Side-chain swaps in a nanobody against succinate dehydrogenase

The surface covered by this nanobody consisted of several helical stretches and an adjoining loop, with aliphatic side chains lying among polar ones. It belonged to succinate dehydrogenase from Rhodobacterales, of which the sequence here may be one domain. All structures and outcomes were computed, and nothing was measured in a laboratory.

Target sequence: MRLLGIITATVLLSGCLAPEAAVQQTARSAAKGVINTVISQKLPGVNAEPYVDCIVDQATTDELITLAKAAVTGIDNSTVNIVITIASQPETISCIAQNGLGVVLG

Starting nanobody: EVQLVESGGGLVQPGRSLTLSCAASGFTFSTSAMGWYRQAPGKQRELVAAIFRVLTSYADSVKGRFTISRDNAKNSIYLQMNSLRPEDTALYYCAADEENSTTWYWGQGTQVTVSS

Backbone model:
């Protein structure tokens, strides 16, 4: 079966630039949608995009893939917990604070 | 039954400070999203500040002056309001969106009046 050459070769993004980055970028895009949904449900009335950006930037590849799967399988409590776990990391909190957004002091 | 009881409102001069409190019961407090909303006469109710786990958000008009906080041991959220202005005059409501519900619950409100 020649599933190979197809996928990768030509369209692969002119892909000498970073195949790993391309995979991560795809997962980031899907994960952003999931994170946006979680944040918008829990912090209504604000622009969720800066929170989403900070959270996505601190997620591991495994976390991004898991979040991206939730776009297909549905968002549940485990999805929310993953989002909050990433959001609670010191680096994420610093990102949120630097963008003029509030975080819990304590 | 869900209960939200606000307190701490009052009449203050411009530039002064107030702290609002909201005591909550009847739901799982630590995992719920909560917030402060306000409604001035003739205006729509608007978000002032919200808190969900470690995340907070603020209306642009109050950023840098108001701080929301949460004390899980006391099942309470607070709104520290500094540098108060006449346009902050409103009825302030505590609200909660419990984790297993899609219905927001509201308190009765506490009046804040900022006037010379």
């Amino acid at each position: 079966m020649r599933l190979l050459g197809i996928i990768t070769a030509t369209v692969l993004l002119s892909g000498c630039l970073a195949p790993e980055a391309a995979v991560q970028q795809t997962a980031r895009s899907a994960a952003k949608g999931v994170i946006n949904t979680v944040i918008s449900q829990k912090l209504p009335g604000v622009n969720a995009e800066p929170y989403v950006d900070c959270i996505v930037d601190q997620a591991t590849t495994d976390e991004l893939i898991t979040l991206a799967k939730a776009a297909v399988t549905g968002i549940d409590n485990s999805t929310v917990n993953i989002v909050i776990t990433i959001a609670s990391q010191p680096e994420t909190i610093s990102c949120i604070a630097q963008n003029g957004l509030g975080v819990v002091l304590g | 039954e869900v209960q939200l009881v606000e307190s701490g409102g009052g009449l203050v001069q411009p530039g002064r400070s107030l702290t609002l409190s909201c005591a909550a019961s009847g739901f799982t407090f630590s995992t719920s999203a909560m917030g402060w909303y306000r409604q001035a006469p003739g205006k729509q109710r608007e978000l002032v500040a919200a808190i969900f786990r470690v995340l907070t958000s603020y209306a642009d008009s109050v950023k840098g002056r108001f701080t929301i906080s949460r004390d899980n041991a006391k099942n309470s959220i607070y709104l520290q309001m500094n540098s108060l202005r006449p346009e902050d005059t409103a009825l302030y409501y505590c609200a909660a969106d419990e984790e297993n519900s899609t219905t927001w619950y509201w308190g009765q409100g506490t009046q804040v009046t900022v006037s010379s």

Numbering is sequential along each chain and follows no antibody scheme. At the start, the binder's CDR2 lay across target residues including L43, Y51, I84 and A87. Each mutant was made from the best design so far, the incumbent, and compared with it.

The first mutant changed E to I at position 99, in CDR3, where the glutamate had grazed the target's N77. It was predicted to bind less avidly than the incumbent. No reliable binding geometry emerged, a result that so faint a contact did not explain.

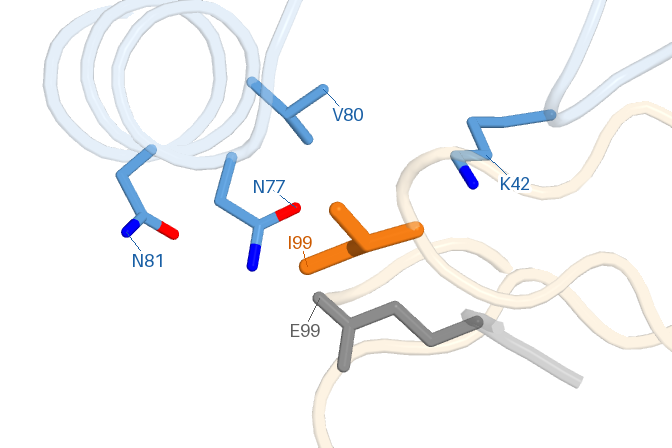
E to I at position 99 near target K42, N77 and V80, with the old side chain gray, the new one orange and target residues blue. Dashes in these pictures mark polar contacts in a single prediction; the text follows the consensus of the predictions, so the two can differ.

Next, T to G at position 56 was paired with W to M at position 104. The threonine, in CDR2, had hydrogen-bonded to target Y51, G102 and V103, while the CDR3 tryptophan rested on target P44. Predicted affinity was about unchanged, and the incumbent stayed. Glycine kept the backbone bonds to Y51 and G102, and methionine found no steady partner, suggesting that the lost side-chain contacts mattered little in this setting.

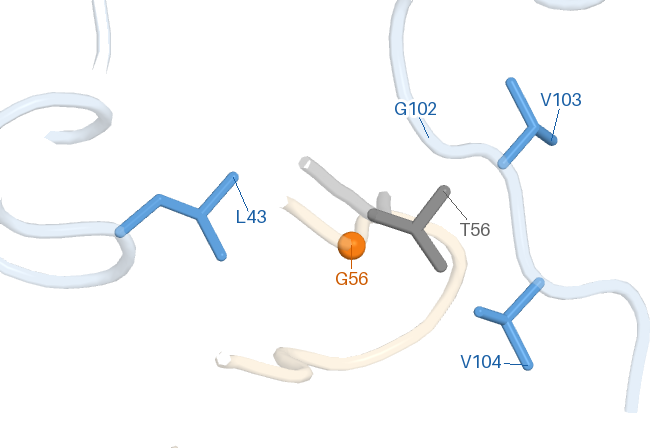
T to G at position 56, beside target G102, V103 and V104.

V to M at position 54 replaced a CDR2 valine that sat against target A87 and S88 and shared a backbone hydrogen bond with target V104. The modelled binder held the target less firmly. Its placement became uncertain, perhaps because the longer side chain fitted poorly beside the helix.

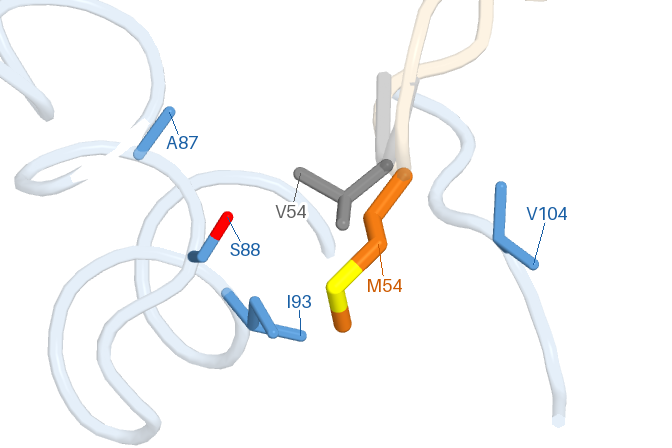
V to M at position 54, laid onto the incumbent's pose near target A87, S88 and V104.

L to H at position 55 altered the neighboring leucine, which nestled among target L43, Y51 and A87. The complex was predicted to be less stable. No dependable arrangement was found, and a polar ring was probably ill suited to this largely hydrophobic pocket.

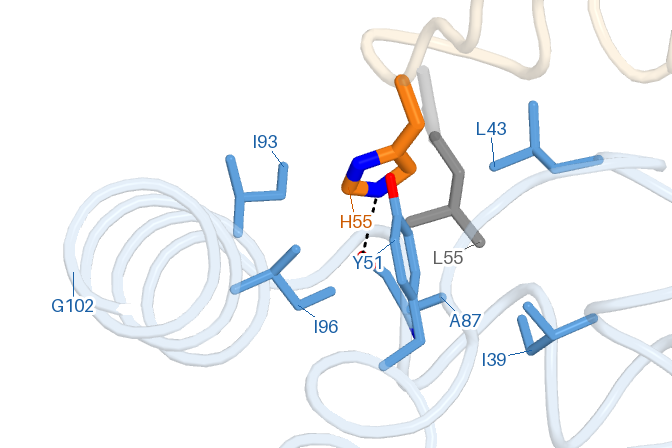
L to H at position 55, among target L43, Y51 and A87.

L to I at position 55 offered the same target residues an isomer of leucine. The model suggested that this hindered recognition of the target. Again the binder could not be placed reliably. Since isoleucine is also hydrophobic but branches nearer the backbone, shape seemed to matter as well as polarity.

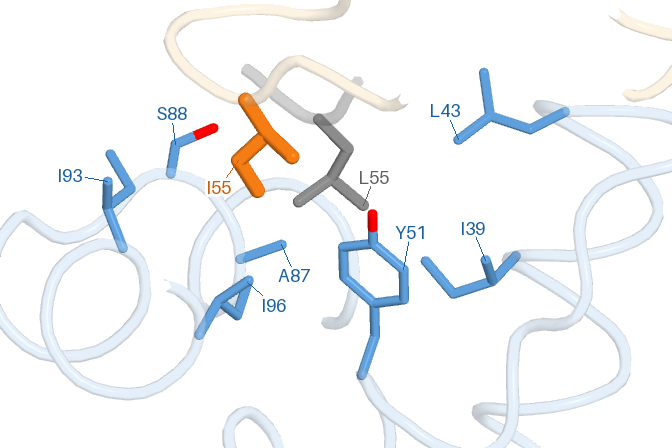
L to I at position 55, among target L43, Y51, A87 and I93.

A to T at position 33, in CDR1, came with I to T at position 51, in CDR2. The alanine had touched target K42 and the isoleucine target V104. This mutant was expected to bind more avidly, and it became the incumbent. The binder's T33 kept the contact with K42 and added a hydrogen bond to its backbone, while T51 only brushed target L43 and V104. Elsewhere, binder L55 left target A87, and binder D97 lost its salt bridge to K42. The new hydrogen bond may have helped, but neither swap was tested alone.

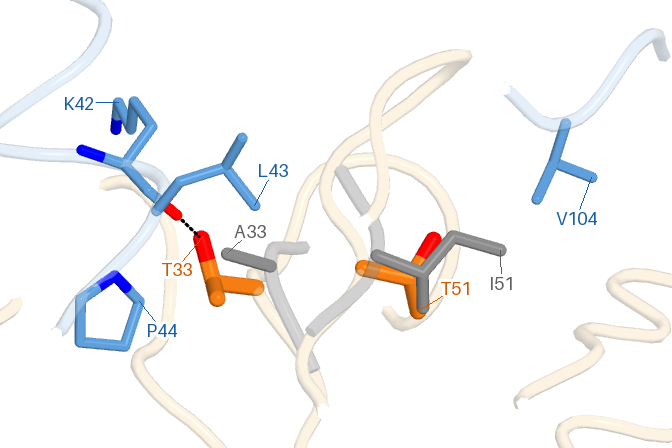
A to T at position 33 and I to T at position 51, with target K42, L43 and V104.

S to V at position 57 replaced a CDR2 serine lying against V46 in the target's loop. Computed affinity was greatly reduced. No trustworthy pose remained, possibly because the site needed a smaller side chain or a hydroxyl.

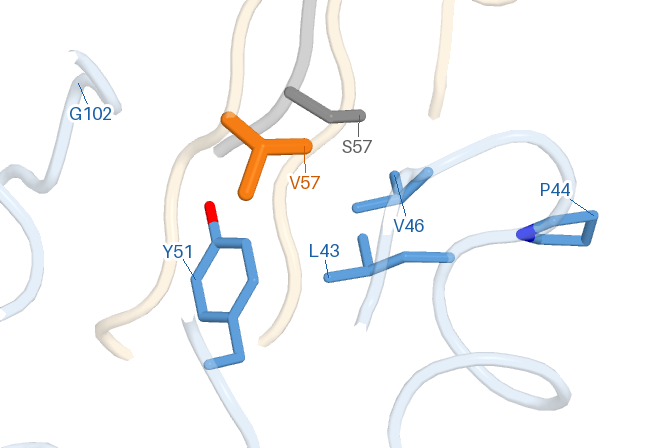
S to V at position 57, near target L43, P44 and V46.

V to Y at position 54 put an aromatic ring where valine had met target A87 and S88. The binder was predicted to hold the target far less firmly. It had no well-defined placement, suggesting that the ring was hard to accommodate with the rest of CDR2 unchanged.

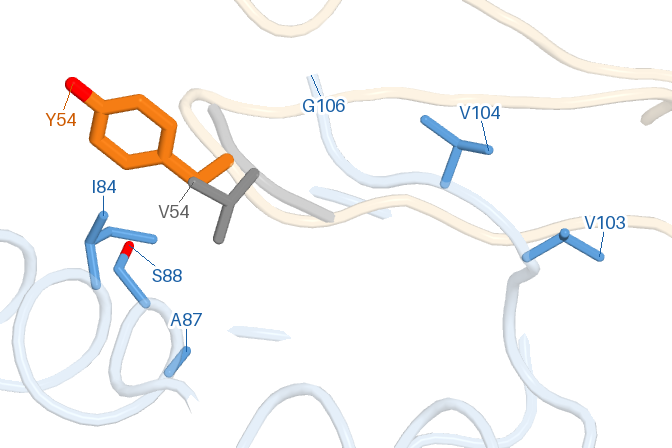
V to Y at position 54, near target A87, S88, V103 and V104.

S to I at position 57 returned to the serine beside target V46. The modelled complex was far less stable, and its geometry was uncertain. As with valine, a branched hydrophobic group probably crowded the target's loop.

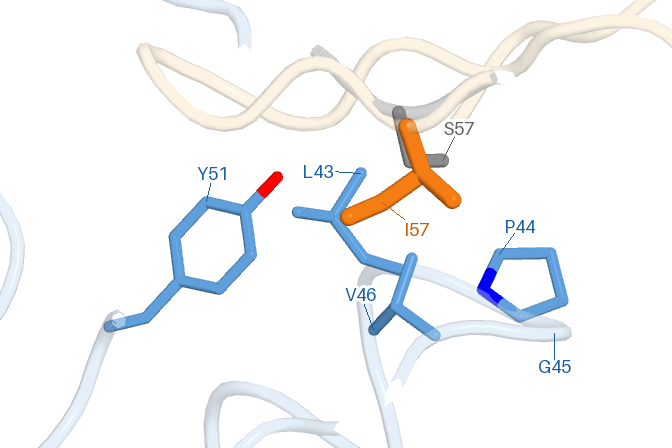
S to I at position 57, laid onto the incumbent's pose near target P44, G45 and V46.

V to K at position 54 brought a charge to valine's place against target A87 and S88. The model suggested that this severely hindered recognition. No credible pose was obtained, and a long, charged side chain had no obvious partner on this uncharged patch.

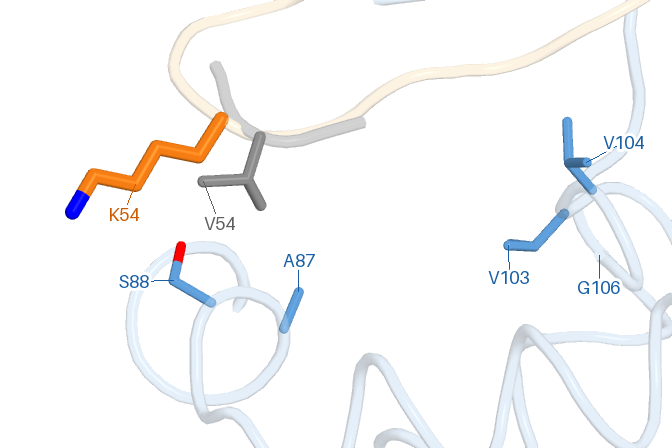
V to K at position 54, near target A87, S88 and V104.

A to F at position 50 was combined with T to W at position 51. In CDR2, the alanine had rested on target P44, and the threonine had skimmed target L43 and V104. The mutant was predicted to bind less avidly. Phenylalanine reached target L43, V46 and Y51, tryptophan made no lasting contact, and the binder shifted. Other contacts formed, but hydrogen bonds from binder T33 to target K42 and binder R53 to target N81 disappeared. The added bulk may have displaced a better arrangement.

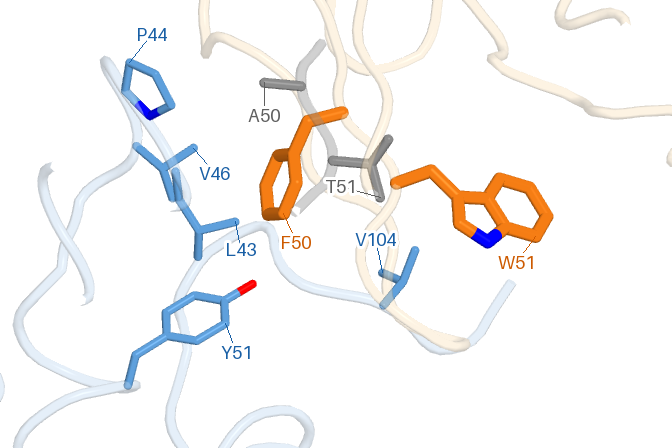
A to F at position 50 and T to W at position 51, with target L43, P44, V46 and Y51.

D to L at position 97 removed a CDR3 charge that by now only grazed target Q41. Predicted affinity improved, and the swap was carried forward. Leucine touched Q41 just as lightly, so the contacts did not explain the gain. One possibility is that an aspartate without its salt bridge had been costly to keep near the interface.

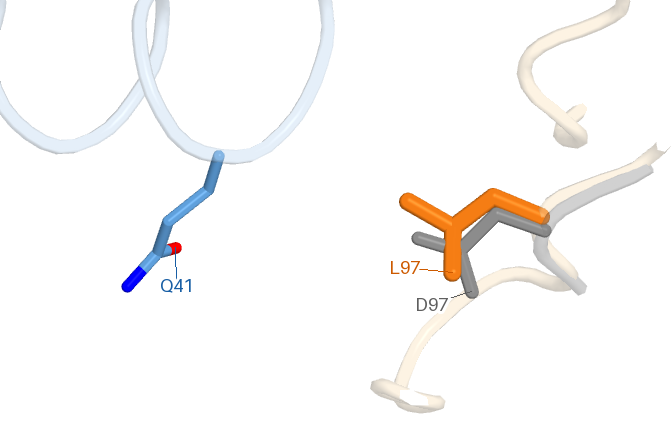
D to L at position 97, beside target Q41.

N to Y at position 100 enlarged a CDR3 residue in faint contact with target K42 and N77. The modelled binder held the target less firmly. Tyrosine lay against N77 and hydrogen-bonded to it, but binder E99 lost its own contact there, and the binder's framework residue L47 left target P44. The local gain apparently did not cover those losses.

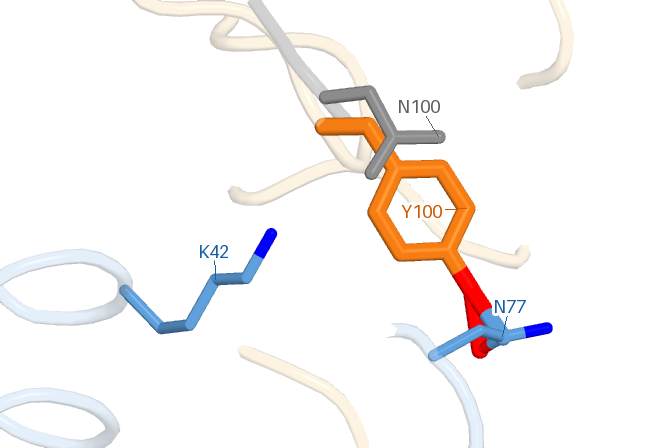
N to Y at position 100, with target K42 and N77.

A to D at position 50 placed an acid where alanine had met target P44. The complex was computed to be less stable. The aspartate and binder F52 now touched target L43, while binder L47, S57 and E99 lost their respective contacts with target P44, L43 and N77. A carboxylate was probably unwelcome against this nonpolar part of the loop.

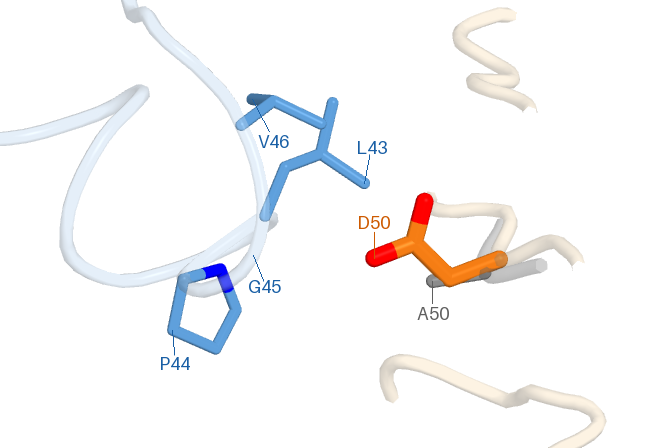
A to D at position 50, beside target L43, P44, G45 and V46.

R to H at position 53 came with W to I at position 104. The CDR2 arginine had hydrogen-bonded to target N81 and leaned on target I84, while the tryptophan covered target P44. The model suggested that the pair greatly hindered recognition. Histidine kept only the I84 contact, isoleucine had no steady partner, and binder L47 and A50 also parted from P44. An earlier mutant had tolerated losing the tryptophan, which hinted that the arginine mattered, but the swaps were not separated.

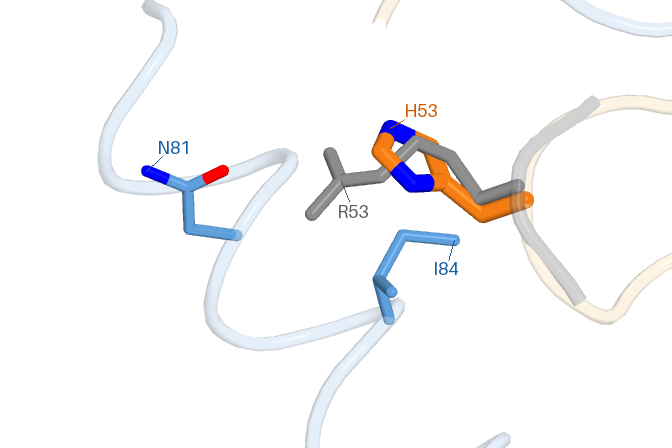
R to H at position 53, with target N81 and I84.

F to W at position 52 was paired with V to Y at position 54. The CDR2 phenylalanine had lain among target K42, V80 and I84, and the valine against target A87 and S88. Expected affinity was reduced. Both new rings kept those contacts, with tryptophan adding target V38 and L43 and tyrosine adding target V103. However, binder R53 lost its bond to target N81, and binder T33 and S57 lost some packing. Tyrosine could therefore fit at position 54 in this company, though the larger pair seemed to disturb its neighbors.

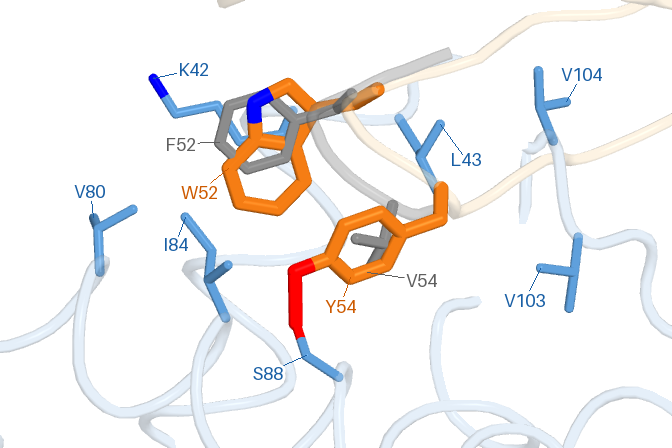
F to W at position 52 and V to Y at position 54, with target K42, I84, S88 and V103.

T to W at position 33 accompanied F to E at position 52. The threonine had bonded to the backbone of target K42, and the phenylalanine had touched that lysine along with target V80 and I84. The binder was predicted to hold the target far less firmly, and it could not be positioned with confidence. Losing the hydroxyl, adding bulk and burying a charge could each have contributed.

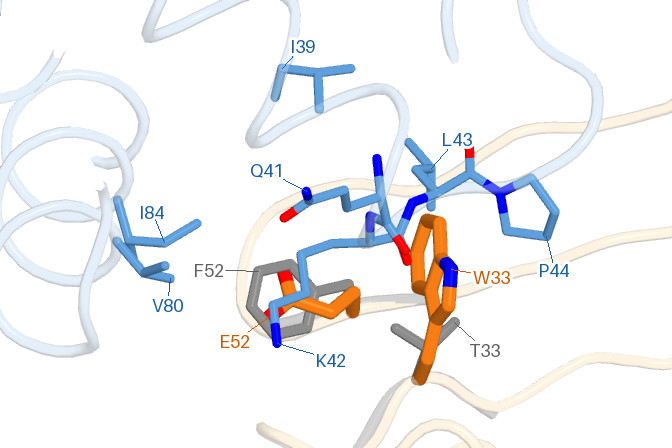
T to W at position 33 and F to E at position 52, laid onto the incumbent's pose near target K42, V80 and I84.

F to G at position 52 removed the side chain facing target K42, V80 and I84. The computed complex was far less stable. No reliable structure emerged, consistent with a need for hydrophobic filling at this spot, although glycine may also have loosened CDR2.

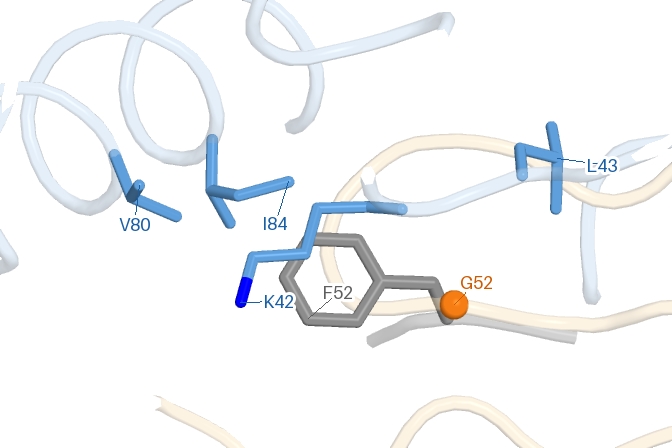
F to G at position 52, laid onto the incumbent's pose near target K42, L43, V80 and I84.

F to I at position 52 presented the same patch with a branched aliphatic group. The model suggested that this enhanced recognition, and the mutant became the incumbent. Isoleucine met target K42, L43 and I84, and the pose shifted. Binder R53 gained a hydrogen bond to target T85, binder L55 regained target A87, and binder L97 reached target K42. In exchange, binder V54 left A87, and binder L55 and T56 lost contacts with target Y51. A more compact hydrophobic residue may have let the binder settle more favorably.

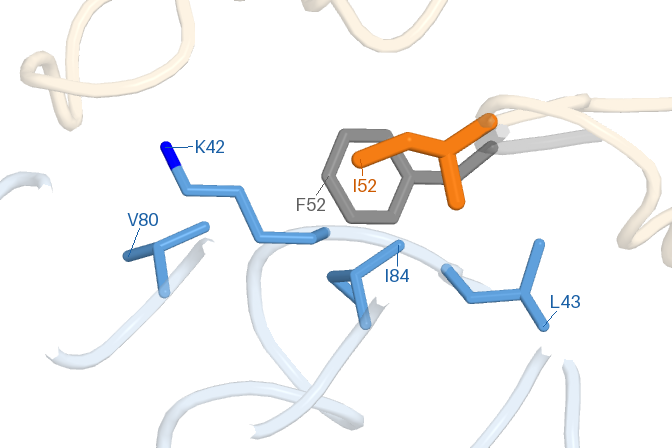
F to I at position 52, among target K42, L43, V80 and I84.

This mutant was the best overall, with a confidently modelled interface and far better predicted binding than the start. It carried A to T at position 33, I to T at position 51, F to I at position 52 and D to L at position 97.

Final nanobody: EVQLVESGGGLVQPGRSLTLSCAASGFTFSTSTMGWYRQAPGKQRELVAATIRVLTSYADSVKGRFTISRDNAKNSIYLQMNSLRPEDTALYYCAALEENSTTWYWGQGTQVTVSS

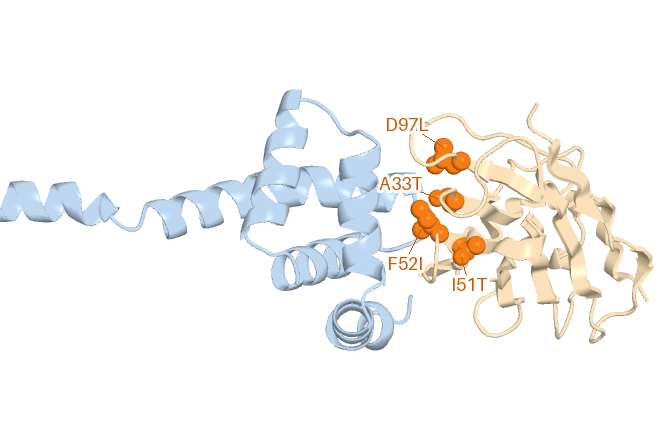
The whole final complex, with the target pale blue, the binder pale orange and side chains that differ from the start as orange spheres.

The predictions favored a binder whose CDR2 covered target L43, I84 and A87 with moderately sized hydrophobic residues: isoleucine at position 52 and leucine at 55, with valine at 54 against target S88. Arginine at 53 supplied hydrogen bonds to target N81 and T85. Facing the loop around target P44, small residues were preferred, namely alanine at 50 and serine at 57. Target K42 was held by threonine at 33, which arrived together with threonine at 51, and by leucine at 97 and backbone hydrogen bonds from CDR3.

The predictions disfavored emptying position 52, placing a charge at 50 or 54, enlarging 54 or 57, and putting histidine or even isoleucine at 55. Larger aromatic residues often gained contacts while costing others nearby, so on this surface the fit of the whole binder appeared to count for more than added bulk.